The binder covers a patch of strands, neighboring loops and the edge of a helix on its target, a plastocyanin-like domain-containing protein from the Terrabacteria group. This surface mixes hydrophobic side chains with polar and charged ones.

Target sequence: MAITLTGGMAEYDWGIDGRRFDMNQPLDGAHEIREGERVRFTITNDTEMWHPFHLHGHTYQHEGGGPRKDTSIILPKQALTVDFDADNPGLWVAHCHNIYHAETGMTTVIGYRA

Starting nanobody: AVQLQASGGGFVQPGGSLRLSCAASGFTDDDYIMGWFRQAPGKEREFVSAIYIRYGDTYYADSVKGRFTISRDNSKNTVYLQMNSLRAEDTATYYCAATDIGYDFSRDDVEYWGQGTQVTVSS

Co-folded model of the target and the binder:
């Protein structure tokens, strides 16, 4: 599952996959997963700024193993691949941990599909 | 209030080593970034290295990769910068910096700066 962090300082249009999160339509562009799966996110930072990627409700491992964590900084124009277990059904969010970027639109819903 | 106390600068010959330390106080959790910037005369302050205190992930500018190592001792709220294979171009004032994970770790947006410590690499 691919997630691209998008936006810039000039237009201040922080988003995911070129889309700004809309609190009035929170399921638009939602990322769906299924209980019991091991989920892989490939997160690409297509911006000129550091973005700490933060996932709610789960902890992931970086590709190649290591300790579980819920927040990882992705440097400009870099990518990060992570894996987590879909073992906590609900509606969750993933977002840049910078509050201004998240509130501007760099947020997505992570939802469990039946 | 958050305070940063840097130390360990000095004079060293090319190829030598120095270790910088930065002790932090006033943070209420471990969800922050600490690291180092440096500024040579007539130049802008530039990123050197950073560490995410909670998870220990480390980051380096390309110019110091393989020569500098950032580390932490969370029991002392202290980060270290081990600088090996020093070159004349590493001569600068080094500034410890810290910011909550929710802010940008950049020279314009870092929340807290320590006092500079001088590193001089000269024969």
């Amino acid at each position: 599952m691919a997630i691209t962090l998008t936006g810039g300082m000039a237009e201040y249009d922080w988003g995911i996959d070129g889309r700004r999160f809309d609190m009035n339509q929170p399921l638009d562009g939602a990322h769906e997963i299924r209980e019991g799966e091991r989920v892989r996110f490939t997160i690409t930072n297509d911006t000129e700024m550091w973005h700490p990627f933060h996932l709610h409700g789960h902890t992931y491992q970086h590709e190649g193993g290591g300790p579980r964590k819920d927040t990882s900084i992705i440097l400009p124009k870099q990518a990060l691949t992570v894996d987590f277990d879909a073992d906590n059904p609900g509606l969750w969010v993933a977002h840049c941990h910078n509050i201004y970027h998240a509130e501007t639109g760099m947020t997505t819903v992570i939802g469990y599909r039946a | 209030a958050v305070q940063l106390q840097a130390s360990g600068g000095g004079f060293v010959q090319p190829g030598g080593s120095l270790r910088l330390s930065c002790a932090a106080s006033g943070f209420t959790d471990d969800d922050y970034i600490m690291g180092w910037f440096r500024q040579a005369p007539g130049k802008e302050r530039e990123f050197v290295s950073a560490i995410y205190i909670r998870y220990g992930d480390t980051y380096y500018a390309d110019s110091v990769k393989g020569r500098f190592t950032i580390s932490r001792d969370n029991s002392k709220n202290t980060v270290y910068l081990q600088m090996n294979s020093l070159r004349a171009e590493d001569t600068a004032t080094y500034y410890c910096a810290a910011t909550d994970i929710g802010y940008d770790f950049s020279r314009d947006d870092v929340e807290y700066w320590g006092q500079g410590t001088q590193v001089t690499v000269s024969s």

Numbering runs sequentially along each chain rather than following an antibody scheme. All structures and changes in binding are computed predictions, unconfirmed by measurement. Each design makes replacements in the parent, the best binder so far, and is compared with it.

## Design 1

Problem: What does shortening a CDR3 side chain with I101V do?

Solution: Predicted binding is essentially unchanged, and the parent stays. Valine keeps isoleucine's contacts with target P52 and I73 but loses target H97, apparently at little cost.

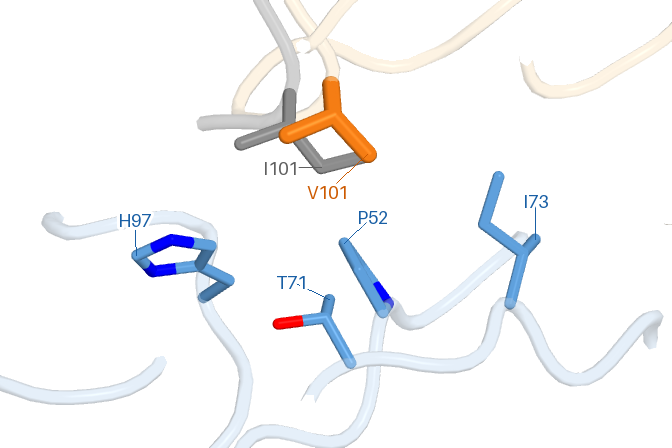
I101V, with the old side chain gray, the new one orange, and target P52, T71, I73 and H97 blue. Dashes in these pictures mark polar contacts in a single prediction; a bond that most other predictions lack is treated as absent in the text.

## Design 2

Problem: How does Y59V in CDR2 fare?

Solution: It is predicted to improve binding and is carried forward. Valine touches target W50, I73 and L75, as tyrosine does, but its neighbors rearrange. Binder D57 gains contact with target S72 and a hydrogen bond to the target's I73 backbone. Binder I33 switches from target I73 to W50, which binder F47 and A50 leave. The smaller side chain may let CDR2 settle against the strand.

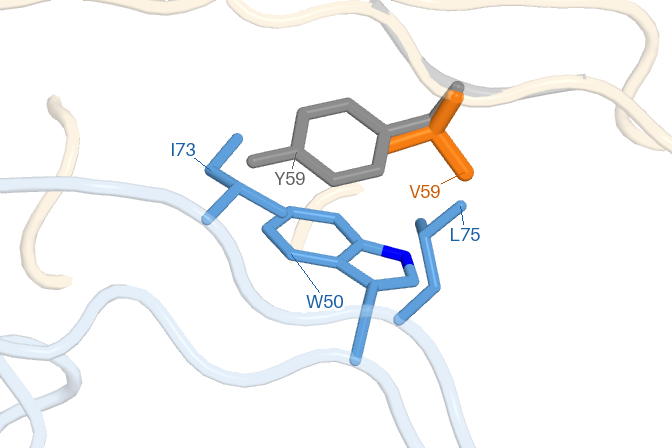
Y59V beside target W50, I73 and L75, with the old binder laid onto the new pose.

## Design 3

Problem: What follows from Y55K in CDR2?

Solution: It is predicted to impair binding greatly and is dropped. Tyrosine lies against target K69, D70 and T71 and hydrogen-bonds to D70. The variant has no reliable pose; losing the ring and placing a positive charge near target K69 could both contribute.

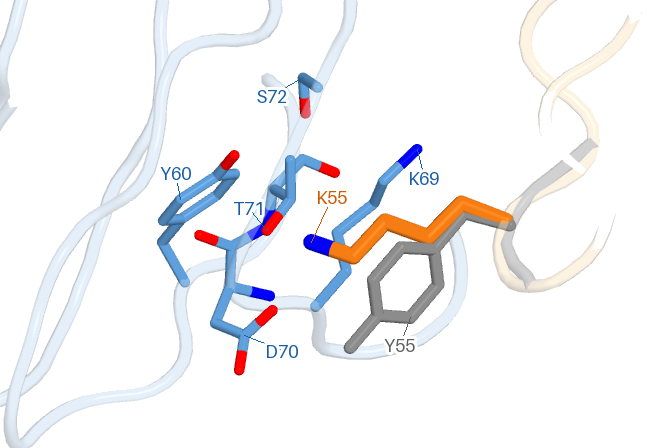
Y55K laid onto the parent's pose, near target K69, D70 and T71.

## Design 4

Problem: Does Y103I in CDR3 change binding?

Solution: Little change is predicted, so the parent stays. Tyrosine rests on I99 and Y100 of the target helix, whereas isoleucine only grazes target N98. Those ring contacts seem dispensable here.

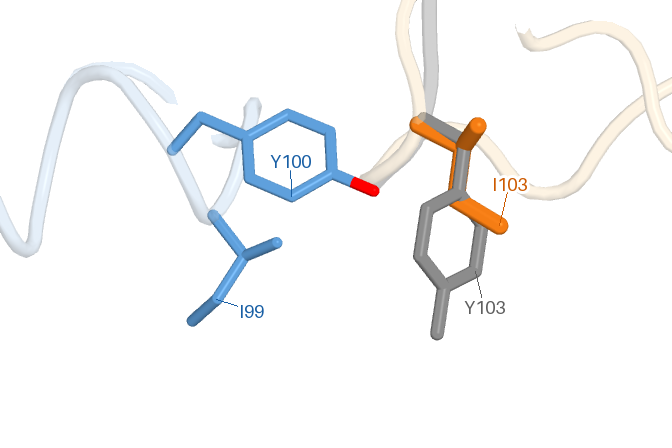
Y103I beside target I99 and Y100.

## Design 5

Problem: What happens when V59K adds a charge to CDR2?

Solution: It is predicted to impair binding sharply, and valine stays. Of valine's target partners, W50, I73 and L75, lysine keeps only L75, while binder D57 loses target S72. A charged group probably suits this hydrophobic patch poorly.

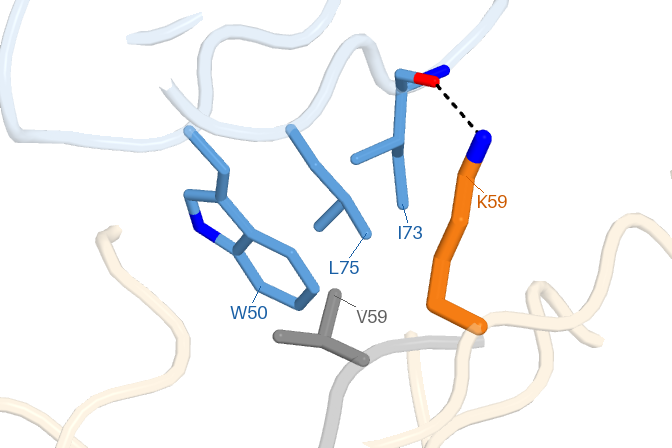
V59K beside target W50, I73 and L75.

## Design 6

Problem: What do G102Y and Y103L do together in CDR3?

Solution: The pair is predicted to impair binding greatly and is discarded. In the parent, G102 makes a backbone-to-backbone hydrogen bond with target I99, and Y103 touches target I99 and Y100. The variant cannot be placed confidently, and this design alone cannot separate the replacements.

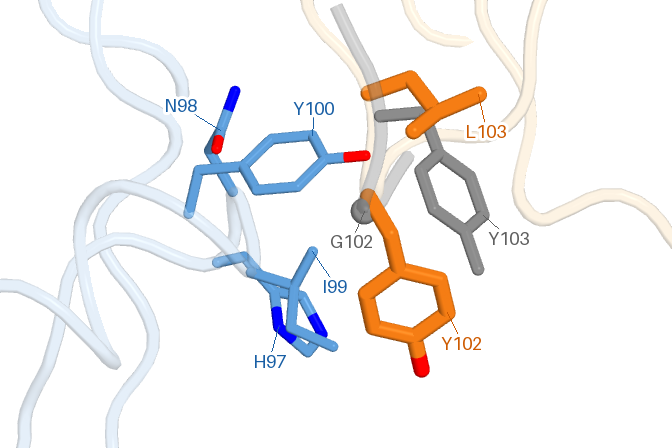
G102Y and Y103L beside target H97, N98, I99 and Y100.

## Design 7

Problem: What does G102Y do alone?

Solution: It too is predicted to impair binding greatly, so glycine stays. The parent's backbone bond to target I99 gives way to an uncertain pose. G102Y could thus account for the previous result, perhaps because a rigid ring fits badly beside the helix.

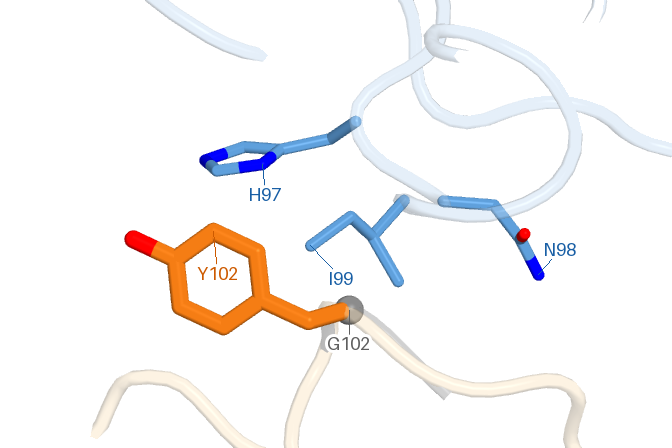
G102Y beside target H97, N98 and I99.

## Design 8

Problem: How do V59Y in CDR2 and I101P in CDR3 combine?

Solution: They are predicted to impair binding severely, and neither is kept. The parent's V59 contacts target W50, I73 and L75, and its I101 contacts target P52 and H97; the variant has no dependable pose. Tyrosine undoes an earlier gain, and proline may distort CDR3.

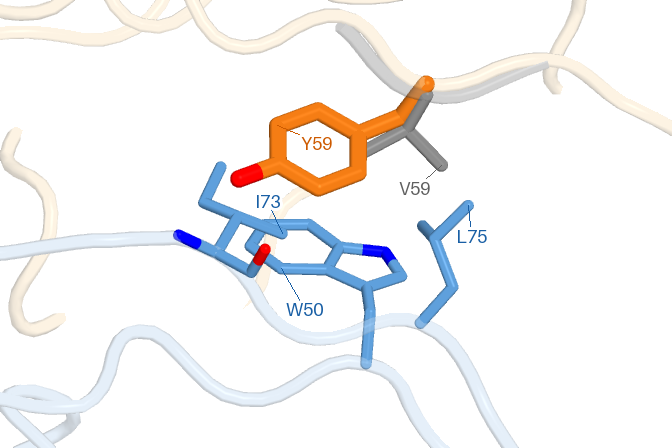
V59Y laid onto the parent's pose, near target W50, I73 and L75.

## Design 9

Problem: What is the effect of G102R in CDR3?

Solution: Arginine is predicted to improve binding and joins the parent. It preserves the backbone bond to target I99 and adds packing against target H97. The position evidently has room for a long side chain, and flexibility may distinguish arginine from tyrosine.

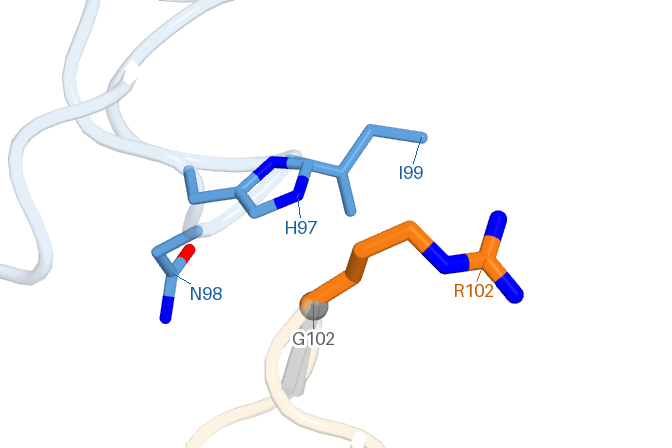
G102R beside target H97, N98 and I99.

## Design 10

Problem: What comes of pairing I101M with D104Y in CDR3?

Solution: This is predicted to impair binding greatly, and the parent stands. Binder residue 101 leaves target P52 and H97 for N98 and Y100, its backbone bonding to N98. Binder residue 104 trades its hydrogen bond to target N98 for contact with M49 and W50. The pose shifts, breaking binder Y55's bond to target D70 and binder V59's contact with target L75. The new contacts apparently cannot compensate.

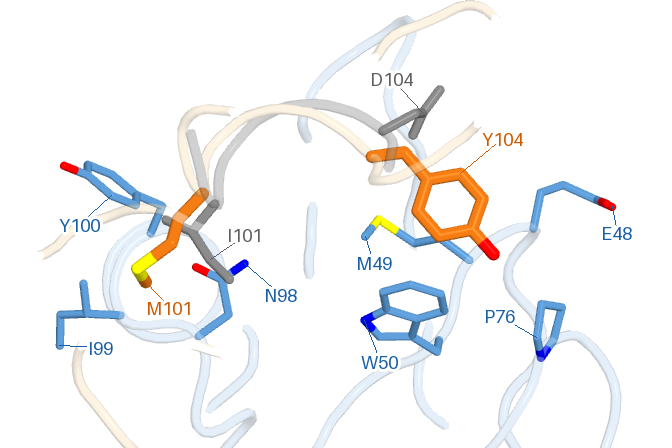
I101M and D104Y near target M49, W50, N98 and Y100, with the old binder laid onto the new pose.

## Design 11

Problem: How does CDR3 respond to R102Y with Y103H?

Solution: Together they are predicted to impair binding strongly and are dropped. The parent's R102 and Y103 engage target H97 and I99, but no trustworthy pose emerges for the variant. Design 7 makes the new tyrosine a likely cause, though histidine's share is unknown.

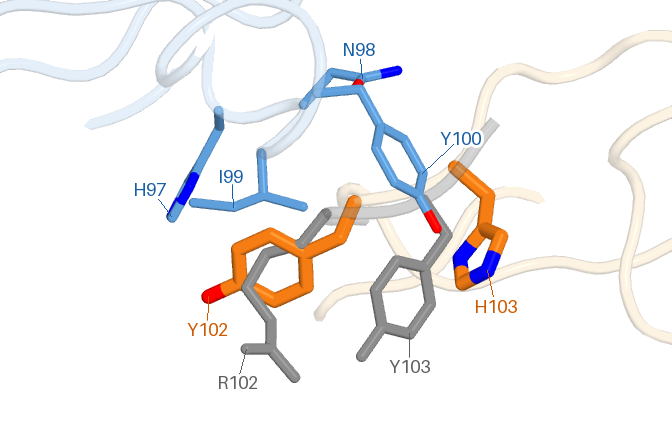
R102Y and Y103H beside target H97, N98, I99 and Y100.

## Design 12

Problem: What about D57E in CDR2 with D104T in CDR3?

Solution: The combination is predicted to impair binding greatly, so both aspartates stay. Glutamate gains a salt bridge to target K69 and still touches target I73, but loses the bond to its backbone. Threonine touches target M49 instead of bonding to N98, and binder F105 leaves target W50. The salt bridge seems not to repay these losses.

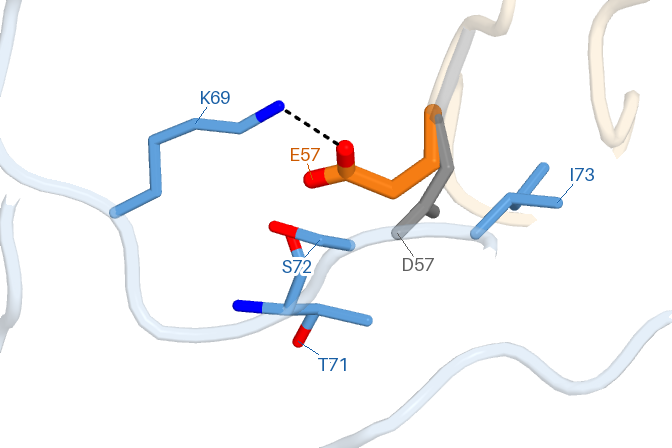
D57E near target K69 and I73, with the old binder laid onto the new pose.

## Design 13

Problem: What happens when Y55F removes a hydroxyl from CDR2?

Solution: It is predicted to impair binding, and tyrosine stays. Phenylalanine still lies against target K69 and T71 but cannot hydrogen-bond to target D70, which suggests that this bond itself contributes.

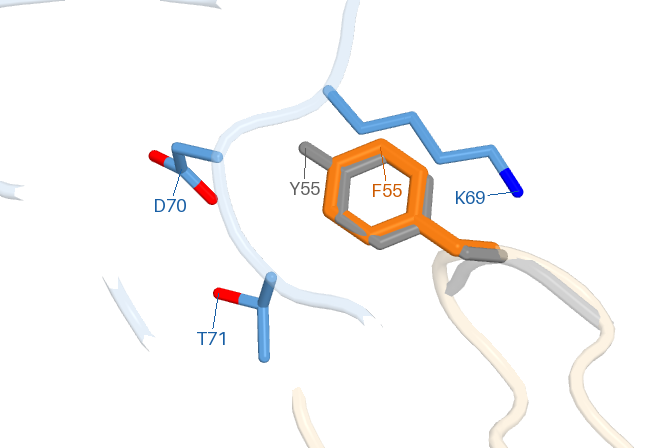
Y55F beside target K69, D70 and T71.

## Design 14

Problem: How does Y52R in CDR2 fare?

Solution: It is predicted to impair binding severely and is discarded. Tyrosine rests on T71 of the target strand, while the arginine variant lacks a reliable pose. This spot may prefer a neutral ring to a charge.

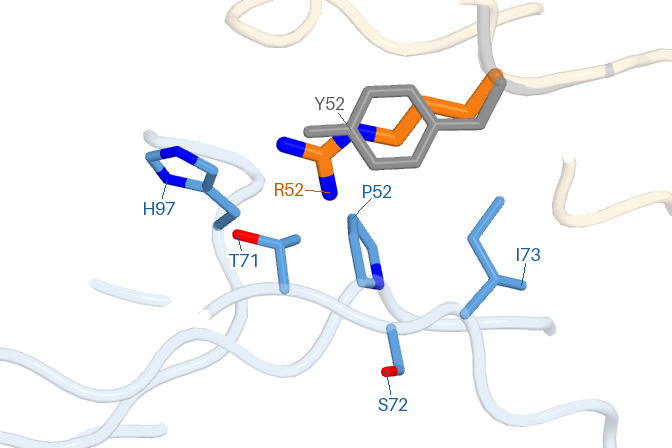
Y52R laid onto the parent's pose, near target P52, T71, I73 and H97.

## Design 15

Problem: What results from Y55H in CDR2 plus D104L in CDR3?

Solution: They are predicted to impair binding greatly, leaving the parent in place. The original side chains hydrogen-bond to target D70 and N98, respectively, and the variant's pose is uncertain. Histidine may be too short for the first bond, and leucine's side chain cannot make the second.

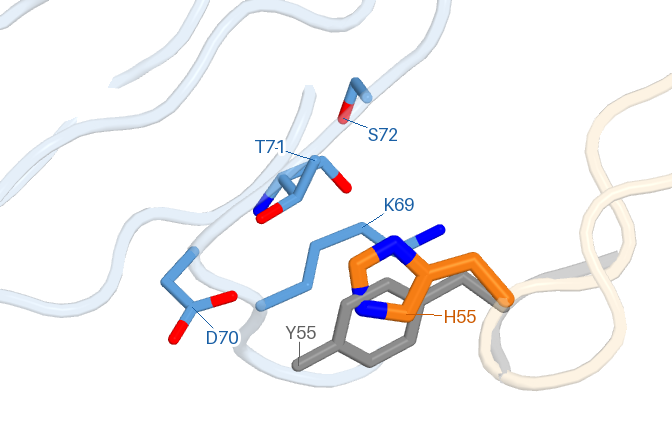
Y55H laid onto the parent's pose, near target K69, D70 and T71.

## Design 16

Problem: What do R54K in CDR2 and F105M in CDR3 do together?

Solution: They are predicted to improve binding, and both are carried forward. Lysine brushes target D70, whereas arginine has no steady contact, and methionine takes over phenylalanine's packing on target W50. Elsewhere, binder D109 gains packing and a hydrogen bond with target Y100. That may explain the gain, but neither replacement can be credited alone.

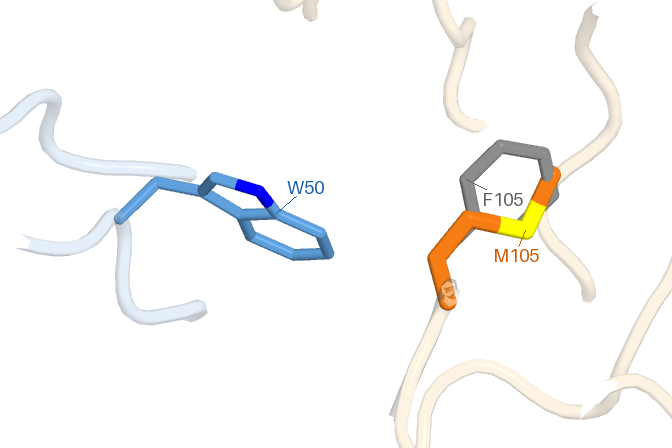
F105M beside target W50.

## Design 17

Problem: How does V59Y in CDR2 fare alongside D109R in CDR3?

Solution: The pair is predicted to impair binding sharply and is dropped. Tyrosine leaves target W50 and bonds to the target's I73 backbone, while binder D57 loses its hold there. Binder I33 regains target I73, and binder F47 and A50 regain target W50. Arginine only skims target M9 and Y100, losing aspartate's hydrogen bond. Either site could be responsible.

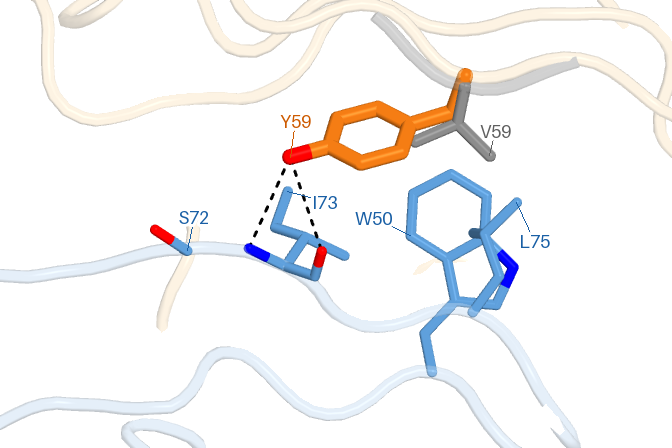
V59Y near target W50, I73 and L75, with the old binder laid onto the new pose.

## Design 18

Problem: What if V59Y accompanies R102Y instead?

Solution: This also is predicted to impair binding greatly, and the parent stands. Contacts around binder Y59 rearrange as in Design 17, and the pose shifts. Binder Y102 still touches target H97, but its backbone bonds to target N98 instead of I99, and binder Y103 loses target I99. Earlier designs disfavor both tyrosines, so both probably contribute.

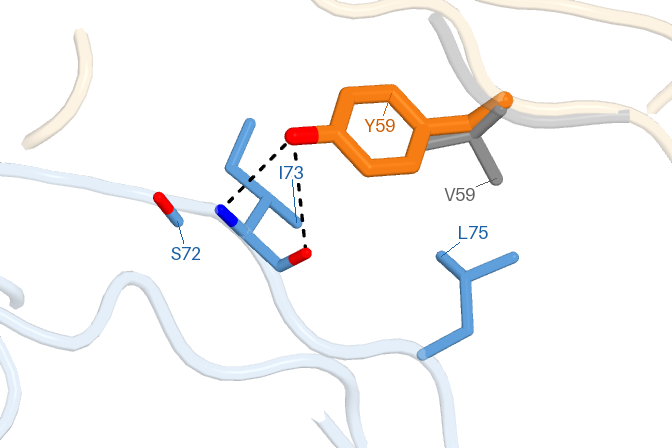
V59Y near target S72, I73 and L75, with the old binder laid onto the new pose.

## Design 19

Problem: What does D109I in CDR3 do alone?

Solution: It is predicted to impair binding greatly, so aspartate stays. Isoleucine makes no lasting contact, forfeiting the hydrogen bond and packing with target Y100, which binder D104 also stops touching. A short polar side chain seems to secure CDR3 against the helix.

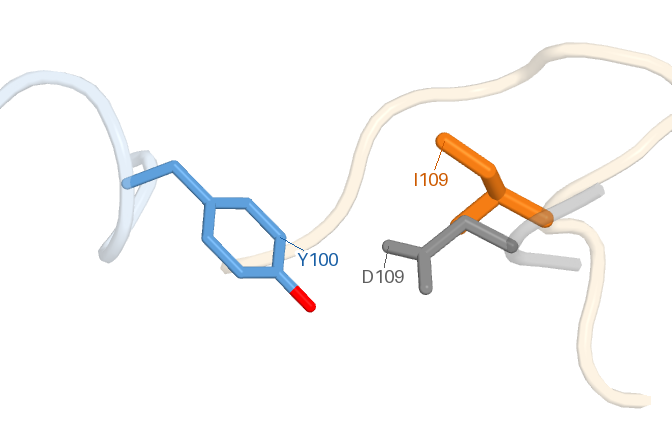
D109I beside target Y100.

## What this target wants

The best binder is Design 16, which carries R54K, Y59V, G102R and F105M and is predicted to bind far better than the starting nanobody.

Final sequence: AVQLQASGGGFVQPGGSLRLSCAASGFTDDDYIMGWFRQAPGKEREFVSAIYIKYGDTVYADSVKGRFTISRDNSKNTVYLQMNSLRAEDTATYYCAATDIRYDMSRDDVEYWGQGTQVTVSS

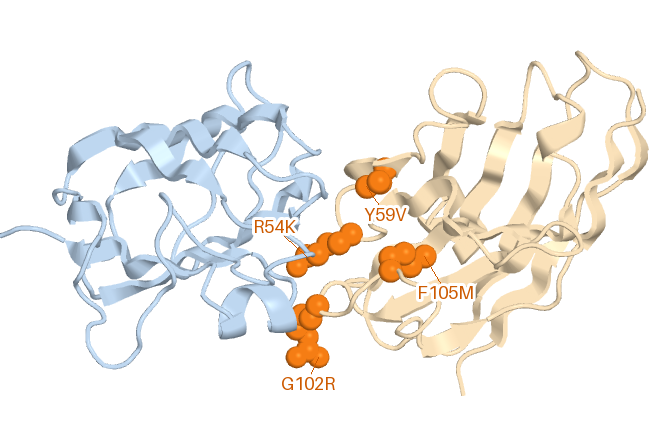
The final complex, with the target pale blue, the binder pale orange and side chains that differ from the start as orange spheres.

On the target's hydrophobic W50, I73 and L75 patch, the predictions favor a compact nonpolar residue at binder position 59, with binder I33 and M105 also covering the tryptophan. In CDR2 they favor Y52 against target T71, Y55 with its hydroxyl bonded to target D70, and probably D57 bonded to the target's I73 backbone.

In CDR3 they favor isoleucine or valine at 101 against target P52, a flexible arginine at 102 engaging target H97 and I99, and aspartate at 109 bonded to target Y100. Binder D104, bonded to target N98, also looks useful, though it is never replaced alone, while position 103 tolerates isoleucine.

The predictions disfavor lysine or tyrosine at binder position 59, tyrosine at 102, positive charge at 52 or 55, and replacements that give up the hydrogen bonds to target D70 or Y100.